A cysteine, set in a loop between an arginine and a proline, is the most distinctive residue of the site considered here. It belongs to the bacillithiol system redox-active protein YtxJ from Bacillales, against which an antibody Fv was varied. All structures and binding outcomes were computed, and none was measured experimentally.

The target sequence, possibly one domain of the protein, was: MEAVNQLSTVEEWNAVHKLSEQKPVFVFKHSTRCPVSADAYDQYMSYLNKEPNAGVEYCLVLVVESRPVSNAIAETLSVKHESPQAILIKNGEAVWHTSHWRITKESLKENVK

The starting Fv was: VH: EVQLVESGGGLVQPKGSLKLSCAASGFTFSDYWMNWVRQAPGKGLEWVARISSPSYGGVTYYADSVKDRFTISRDDSQSMLYLQMNNLKTEDTAMYYCVRARFAYWGQGTSVTVSS VL: DIQMTQSPASLSASVGETVTITCRASGNIKGYVAWFQQKQGKSPQLLVYNADNLGDGVPSRFSGSGSGTQYSLKINSLQPEDFGSYYCQHLLEYPLTFGGGTKLEIK

A model of the two together, with the target as the first chain:
């Protein structure tokens, strides 16, 4: 199972946002209260367990528990908040994002590069 | 091809029990959350129960109308979904559908009639 | 629990007409809406997910829209195969409630 970097503070978010200047950073926003998000989270974990891209930094944000982090991501990247939401970041910018039922292990495999 | 085939329906008396099965094929069953949805004759759709994948912990969720009477379960080694229905009531009379995760794939249904 | 009020309950229309079916939620469901078609004697089929995304193989004459508490399914230029029942469903929180349905009949 691939390790996931859970971002609980704005400082942790700022660090991985800066890291995106050196390697791709992937952020998954998860709502622990939403059935659609739980399904998508399971797809993300399945993807990480089987075929992750080794060059990518994989992150998780629990949007209810860490709302300031969720807000900071949306503000910094100019990407409207959704949950569940998948965002790929390169050089400080969101280069791909999707949400809701479009998050599958297949769409992650195809796009997270 | 994704296939979901329900079985185990039939005629049962009130307060009786019945176990429904759904045989899944054409996909890796253990990767997917599963649902039961029912439809009373001439009526609309009612979500009944949902079970997570085993990797998410096999967590179960129920509609209030069936809570404590119905038990959803799964056998991932056999790619089977189950619904154990106890203390059946006439209002449980319906077609019962096995439905994959995001509601894009439905079985043909199995009919349950609860009548004295 | 979030209630889904679907209207109309029944609708008569002719081939070639455009119809709209609406679904109103008792609270903000943030676009977590699916629409289903059920032909008589058949299982339901997914038409729309996430309020406005077409399911695989669904003809482009179907479209979904809405936000907040109000959502619609529009069928442009009705075809003979479109007659049947339609249901909305929210997926914001448990229970995953369906609307009461709309029966679309040939006029």
């Amino acid at each position: 199972m691939e390790a996931v970097n859970q971002l609980s503070t704005v400082e942790e978010w700022n660090a991985v946002h800066k890291l995106s200047e050196q390697k791709p950073v992937f952020v998954f926003k998860h709502s622990t209260r939403c059935p659609v998000s739980a399904d998508a989270y399971d797809q993300y974990m399945s993807y990480l367990n089987k075929e992750p891209n080794a060059g990518v930094e994989y992150c998780l944000v629990l949007v209810v528990e860490s709302r300031p982090v969720s807000n900071a991501i949306a503000e910094t990247l100019s990407v409207k908040h959704e949950s569940p939401q998948a965002i790929l970041i390169k050089n400080g910018e969101a280069v791909w994002h999707t949400s809701h039922w479009r998050i599958t292990k297949e769409s992650l495999k195809e796009n997270v590069k | 091809e994704v296939q979901l085939v329900e079985s185990g329906g039939g005629l049962v008396q009130p307060k009786g029990s019945l176990k429904l099965s759904c045989a899944a094929s054409g996909f890796t069953f253990s990767d997917y959350w599963m649902n039961w949805v029912r439809q009373a004759p001439g009526k609309g759709l009612e979500w009944v129960a949902r079970i997570s994948s085993p990797s998410y912990g096999g967590v179960t969720y129920y509609a209030d109308s069936v809570k404590d009477r119905f038990t959803i379960s799964r056998d991932d080694s056999q790619s089977m979904l189950y619904l154990q229905m106890n203390n059946l009531k006439t209002e449980d009379t319906a077609m019962y559908y096995c439905v994959r995760a995001r509601f894009a794939y439905w079985g043909q249904g199995t009919s349950v009639t609860v009548s004295s | 629990d979030i209630q889904m009020t679907q209207s109309p309950a029944s609708l008569s229309a002719s081939v070639g007409e455009t119809v709209t079916i609406t679904c109103r939620a008792s609270g903000n469901i943030k676009g977590y809406v699916a629409w289903f078609q059920q032909k008589q004697g058949k299982s339901p089929q997914l038409l729309v997910y996430n309020a406005d995304n077409l399911g695989d193989g669904v003809p482009s004459r179907f479209s979904g829209s809405g936000s907040g508490t109000q959502y619609s399914l529009k069928i442009n230029s009705l075809q003979p195969e479109d007659f049947g029942s339609y249901y909305c469903q929210h997926l914001l929180e448990y229970p995953l409630t369906f609307g009461g349905g709309t029966k679309l009949e040939i006029k």

Numbering is sequential along each chain. Binder residues are marked VH or VL, and unmarked residues belong to the target. In each round a script mutated the best design so far, termed the parent.

The first round combined VH p.Trp33Arg in CDR-H1 with VL p.Leu91Met in CDR-L3. The starting Fv could not be placed reliably on the target, so neither original residue had assignable contacts. The pair was disfavored by the calculation and discarded. The variant's placement was also uncertain, leaving no structural explanation.

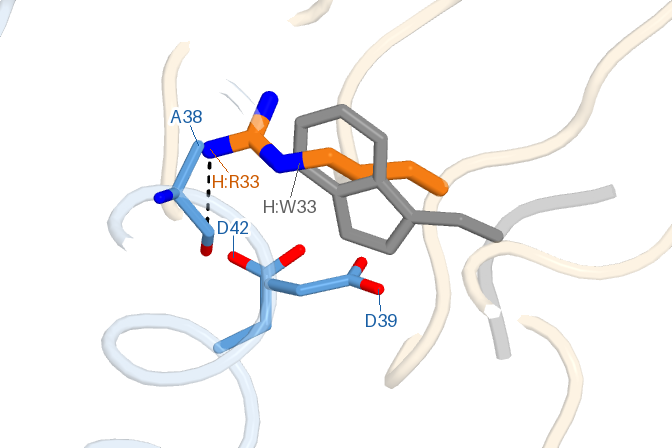
VH p.Trp33Arg is shown with Ala38, Asp39 and Asp42, the old side chain in gray, the new in orange and target residues in blue. Dashes in these pictures mark polar contacts in a single prediction; the text counts only contacts that most of the models share.

Round 2 introduced VL p.Lys30Glu in CDR-L1, where the lysine likewise had no assignable partner. Predicted affinity was higher, and the variant became the parent. The Fv now adopted a credible pose, with VL Glu30 forming a salt bridge to Arg33. Reversing the charge probably turned repulsion from this arginine into attraction.

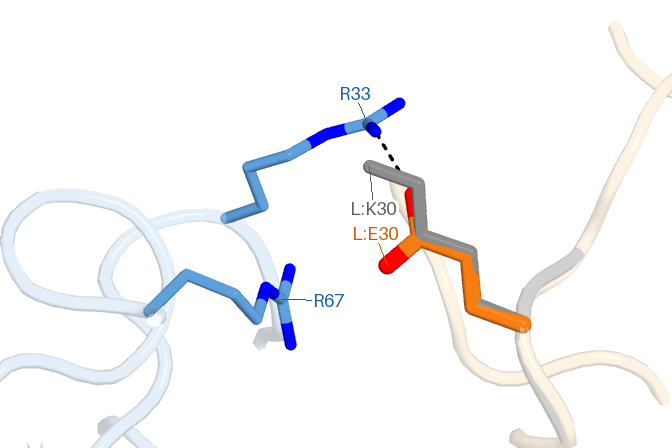
VL p.Lys30Glu is shown with Arg33 and Arg67, the two designs superimposed.

In round 3, VL p.Asn53Lys replaced a CDR-L2 hydrogen bond partner of Glu82, and VL p.Glu93Thr replaced a CDR-L3 salt bridge partner of Arg33. Together they were predicted to be neutral, and the parent was retained. VL Lys53 lay against Glu82, while VL Thr93 only grazed Arg33 and Pro35. VH Asp31 gained contact with Lys105, and the VH Trp33 backbone lost its hydrogen bond to Asp39. Gains and losses may have canceled, but the two mutations could not be assessed separately.

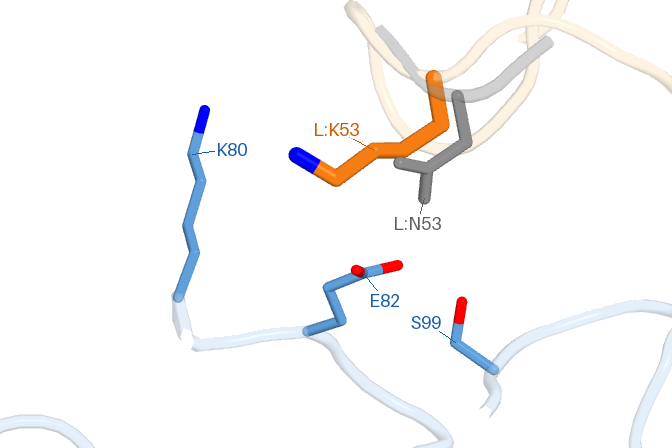
VL p.Asn53Lys is shown with Lys80, Glu82 and Ser99.

Round 4 tested VL p.Leu96Tyr, at a CDR-L3 leucine that rested on Pro35. The mutation was predicted to be strongly deleterious and was dropped. No dependable pose remained, suggesting that the space beside the proline could not accept a long, rigid aromatic side chain.

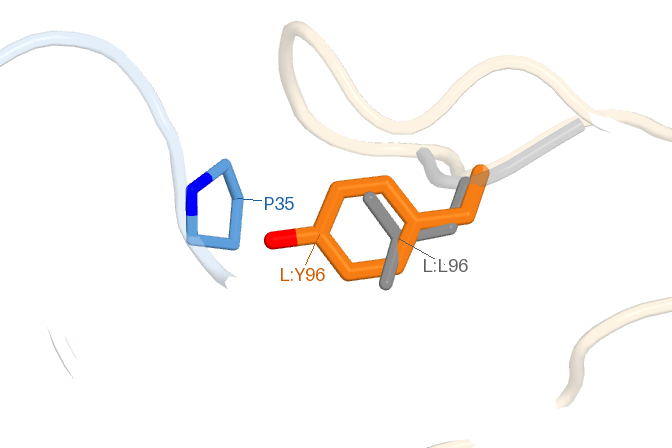
VL p.Leu96Tyr is shown with Pro35, the two designs superimposed.

The framework residue VL Tyr49 packed against His100 and Trp101 and hydrogen bonded to Arg102 of the target. Round 5 changed it by VL p.Tyr49Arg. Predicted affinity was lower, so the tyrosine stayed. The new arginine kept only the Trp101 contact, and the VH Trp33 backbone bond to Asp39 disappeared. A flat, uncharged ring probably suited this loop better than a flexible cation near Arg102.

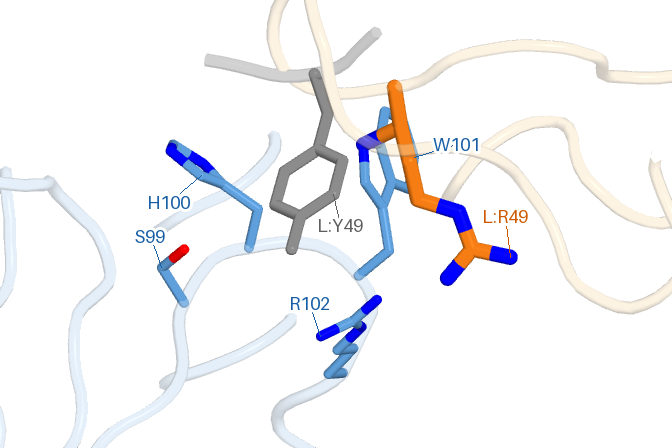
VL p.Tyr49Arg is shown with Ser99, His100, Trp101 and Arg102.

Round 6 applied VL p.Glu93Pro to the glutamate that paired with Arg33. The calculation heavily disfavored it, and it was not kept. The variant could no longer be positioned with confidence. Because the threonine variant had lost the same salt bridge without a net penalty, the likelier cause was proline's restricted backbone and missing amide hydrogen, which could distort CDR-L3.

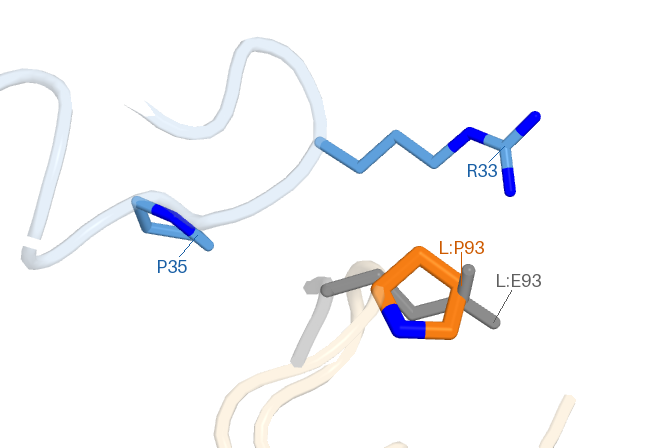
VL p.Glu93Pro is shown with Arg33 and Pro35.

The neighboring leucine, which packed on Arg33, was changed in round 7 by VL p.Leu92Glu. This was predicted to be harmful and was set aside. The glutamate formed no salt bridge and merely brushed Arg33, Cys34 and Pro35. VH Arg102 and VL Tyr32 gained contacts, but hydrogen bonds from VH Asp31, VH Trp33 and VH Arg50 to Gln43, Asp39 and Pro35, respectively, were lost. The position apparently called for nonpolar packing against the arginine more than for an opposite charge.

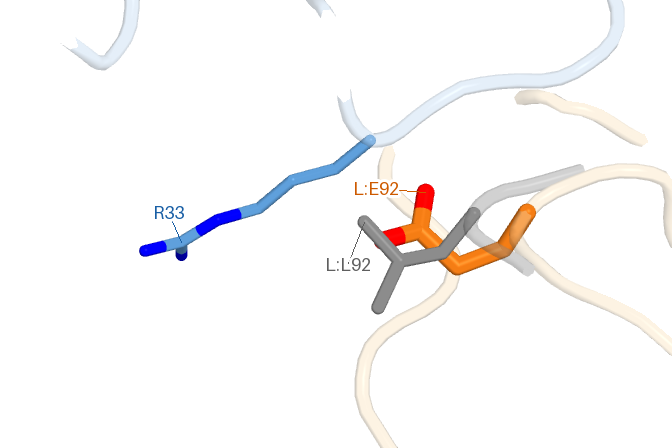
VL p.Leu92Glu is shown with Arg33.

Round 8 made VL p.Tyr94Trp, at another CDR-L3 residue lying against Pro35. Predicted affinity was much lower, and the parent stood. The model gave no trustworthy pose. Although tryptophan often stacks well on proline, its double ring may have been too broad for this space.

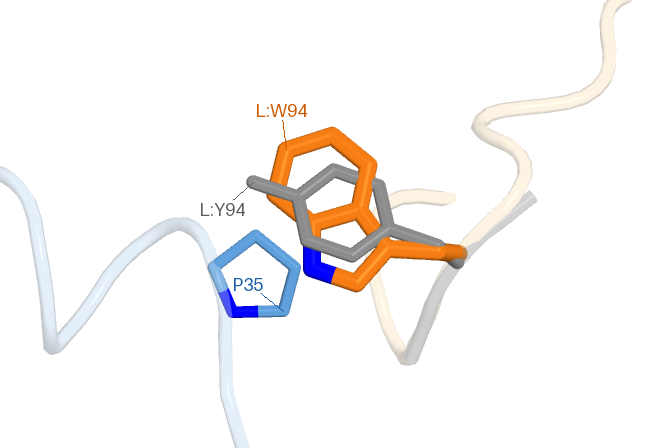
VL p.Tyr94Trp is shown with Pro35.

In round 9, VL p.Asn50Thr altered a CDR-L2 asparagine that hydrogen bonded to Glu82 and packed on His100. It was strongly disfavored by the calculation and abandoned. The pose again became uncertain. Threonine is shorter and branches close to the backbone, so it plausibly could not bridge the two target loops as the amide had.

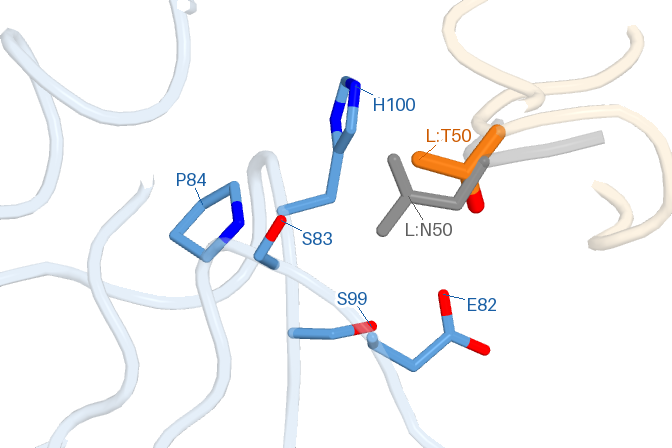
VL p.Asn50Thr is shown with Glu82, Ser83, Pro84, Ser99 and His100.

Round 10 paired VH p.Tyr105Trp in CDR-H3 with VL p.Leu91Tyr in CDR-L3. The original tyrosine had only skimmed Trp101, and the leucine had packed on Val36. The combination was predicted to be beneficial, and both mutations were carried forward. VH Trp105 packed on Trp101, while VL Tyr91 contacted Cys34, Val36 and His100 and hydrogen bonded to the histidine. VH Arg50, VH Ala101 and VH Phe103 gained packing on Pro35, Asp39 and Val36, respectively, although VH Arg50 lost its salt bridge to Asp39 and VH Arg102 its packing on His100. The larger rings probably filled unused space, but neither could be credited alone.

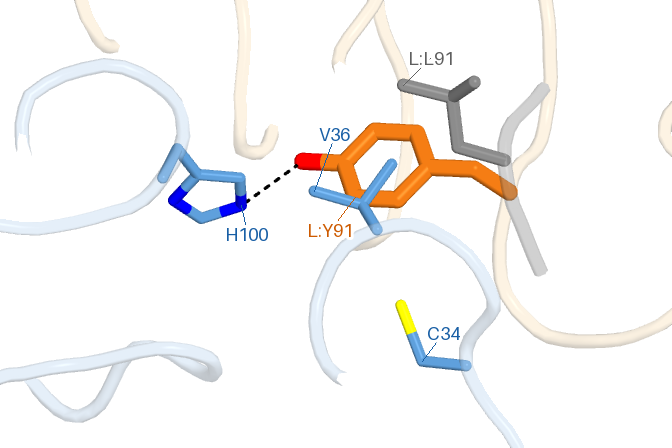
VL p.Leu91Tyr is shown with Cys34, Val36 and His100.

Round 11 applied VL p.Leu96Tyr to the new parent, whose leucine still rested on Pro35. Predicted affinity fell sharply, and the mutation was rejected. This time a pose survived, with the tyrosine on Pro35, but VH Arg50 lost its packing and hydrogen bond to that proline, and the VH Trp33 backbone lost its bond to Asp39. The added bulk may have displaced neighboring VH residues.

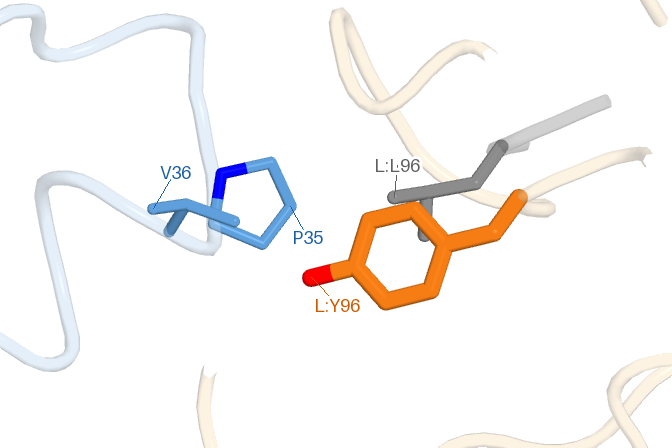
VL p.Leu96Tyr is shown with Pro35 and Val36.

Round 12 brought VH p.Arg102Phe into CDR-H3. The arginine had packed on Val36, Asp39, Ala40 and Trp101, formed a salt bridge with Asp39, and hydrogen bonded to the backbone of His100 and Ile103. The calculation favored the mutation, which entered the parent. VH Phe102 gave up the polar bonds but packed on the same four residues and on His100. VH Arg50 regained its salt bridge to Asp39, and VL Leu92 formed a backbone hydrogen bond with Cys34. The VH Trp33 bond to Asp39 was lost, as was packing by VH Phe103 and VH Ala104. This largely nonpolar pocket probably suited a ring better than a charge that was costly to desolvate.

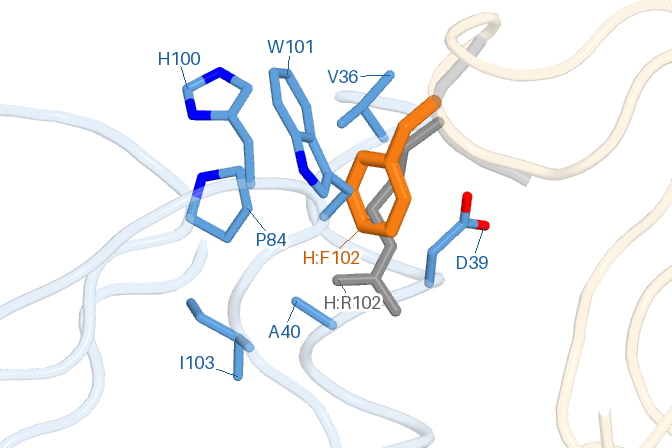
VH p.Arg102Phe is shown with Val36, Asp39, Ala40, Pro84, His100, Trp101 and Ile103.

In round 13, VL p.Leu96Tyr was tested in this background, again replacing a leucine on Pro35. It was predicted to be very harmful and was not adopted. The tyrosine still packed on the proline, and no other contact changed. Crowding remained plausible, but the contacts did not explain the penalty.

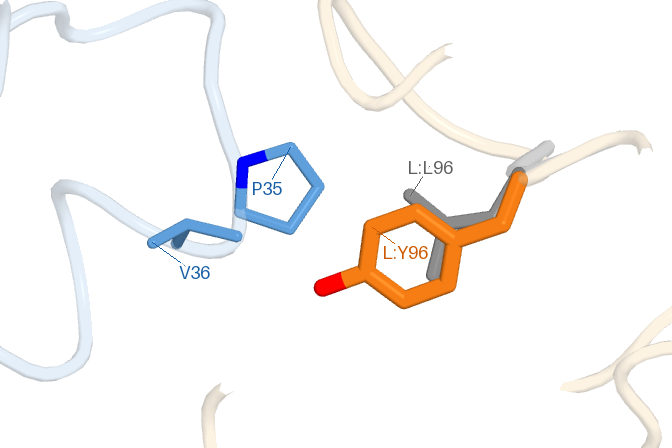
VL p.Leu96Tyr is shown with Pro35 and Val36.

Round 14 returned to the glutamate salt-bridged to Arg33 with VL p.Glu93Leu. Predicted affinity was lower, and the glutamate was retained. The leucine packed on Arg33, and VH Ala104 regained contact with Trp101. Nonpolar contact apparently did not replace the charge pair, although the neutral outcome of the earlier double mutant suggested that this salt bridge was not indispensable.

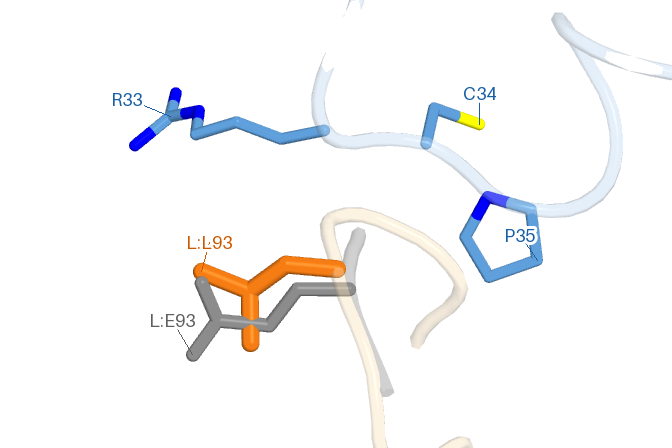
VL p.Glu93Leu is shown with Arg33, Cys34 and Pro35.

Round 15 examined VL p.Leu54Ile, at a CDR-L2 leucine in marginal contact with the target's Arg102. The exchange was predicted to be harmless, and the parent was unchanged. The isoleucine had no persistent target contact, as might be expected of a conservative change at the periphery.

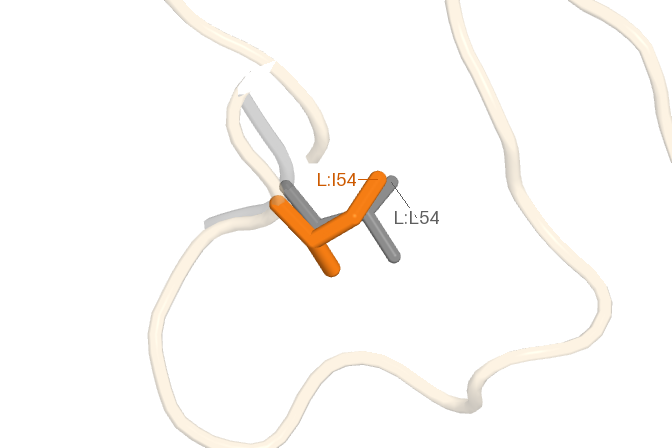
VL p.Leu54Ile is shown with no target residue close enough to draw.

In round 16, VL p.Tyr94Leu replaced the tyrosine lying on Pro35. Predicted affinity was essentially unchanged, so the variant was not taken forward. The leucine preserved the proline contact, although VH Phe102 lost its packing on Asp39 and Ala40. Read alongside the tryptophan variant, this suggested that the position tolerated a smaller nonpolar side chain but not a broader one.

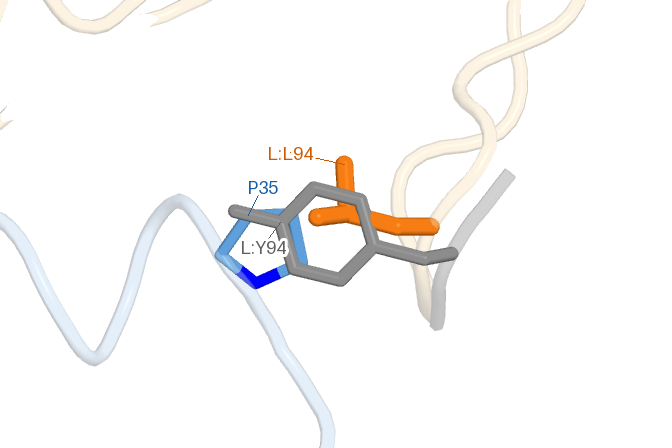
VL p.Tyr94Leu is shown with Pro35.

Round 17 introduced VH p.Ala104Val, at a CDR-H3 alanine that had no lasting target contact in the parent. The mutation was predicted to be helpful and was kept. The valine packed on Trp101, its additional methyl groups probably closing a gap that alanine had spanned only in some designs.

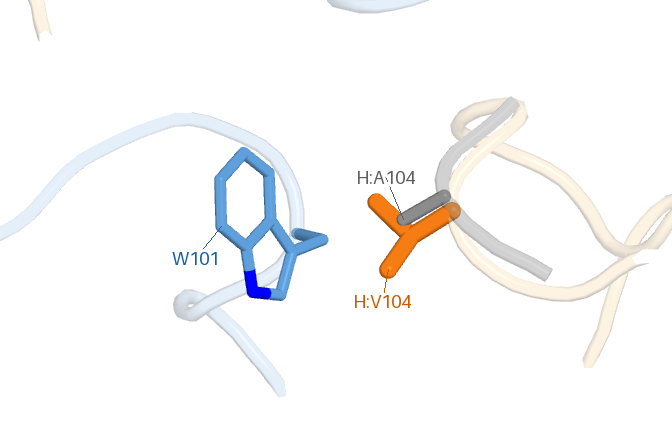
VH p.Ala104Val is shown with Trp101.

This variant was the best overall, with a confidently modelled interface and a predicted affinity far above that of the starting Fv. It carried VL p.Lys30Glu, VL p.Leu91Tyr, VH p.Arg102Phe, VH p.Ala104Val and VH p.Tyr105Trp.

Its sequences were: VH: EVQLVESGGGLVQPKGSLKLSCAASGFTFSDYWMNWVRQAPGKGLEWVARISSPSYGGVTYYADSVKDRFTISRDDSQSMLYLQMNNLKTEDTAMYYCVRAFFVWWGQGTSVTVSS VL: DIQMTQSPASLSASVGETVTITCRASGNIEGYVAWFQQKQGKSPQLLVYNADNLGDGVPSRFSGSGSGTQYSLKINSLQPEDFGSYYCQHYLEYPLTFGGGTKLEIK

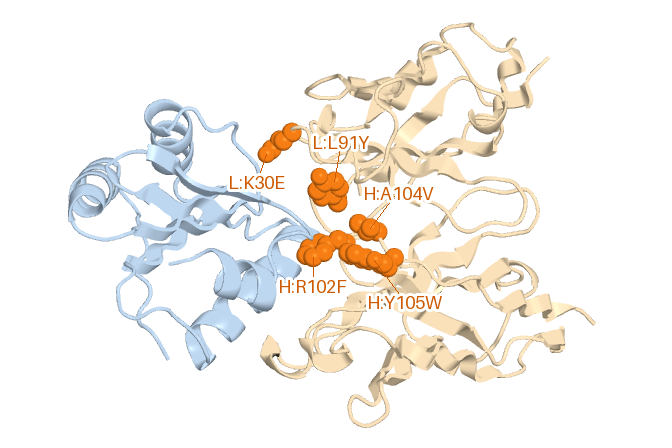
The final complex is shown with the target in pale blue, the binder in pale orange and side chains differing from the start as orange spheres.

Taken together, the predictions favored a nonpolar, largely aromatic core over Val36, His100 and Trp101. It comprised phenylalanine at VH 102, valine at VH 104 and tyrosine at VL 49, together with tryptophan at VH 105 and tyrosine at VL 91, which were tested only as a pair. Around Arg33 they favored leucine at VL 92 and glutamate at VL 93 and VL 30, the last of which also reached Arg67 in the final model. Pro35 was best met by leucine at VL 96 and tyrosine or leucine at VL 94, and Glu82 by asparagine at VL 50. VH Arg50 paired with Asp39, while VH Trp33, VH Ser53 and VH Ser55 hydrogen bonded to Asp42, although none of these was varied alone. The calculations argued against enlarging the side chains beside Pro35, against proline at VL 93 or threonine at VL 50, and against charges at the packing positions VL 49, VL 92 and VH 102.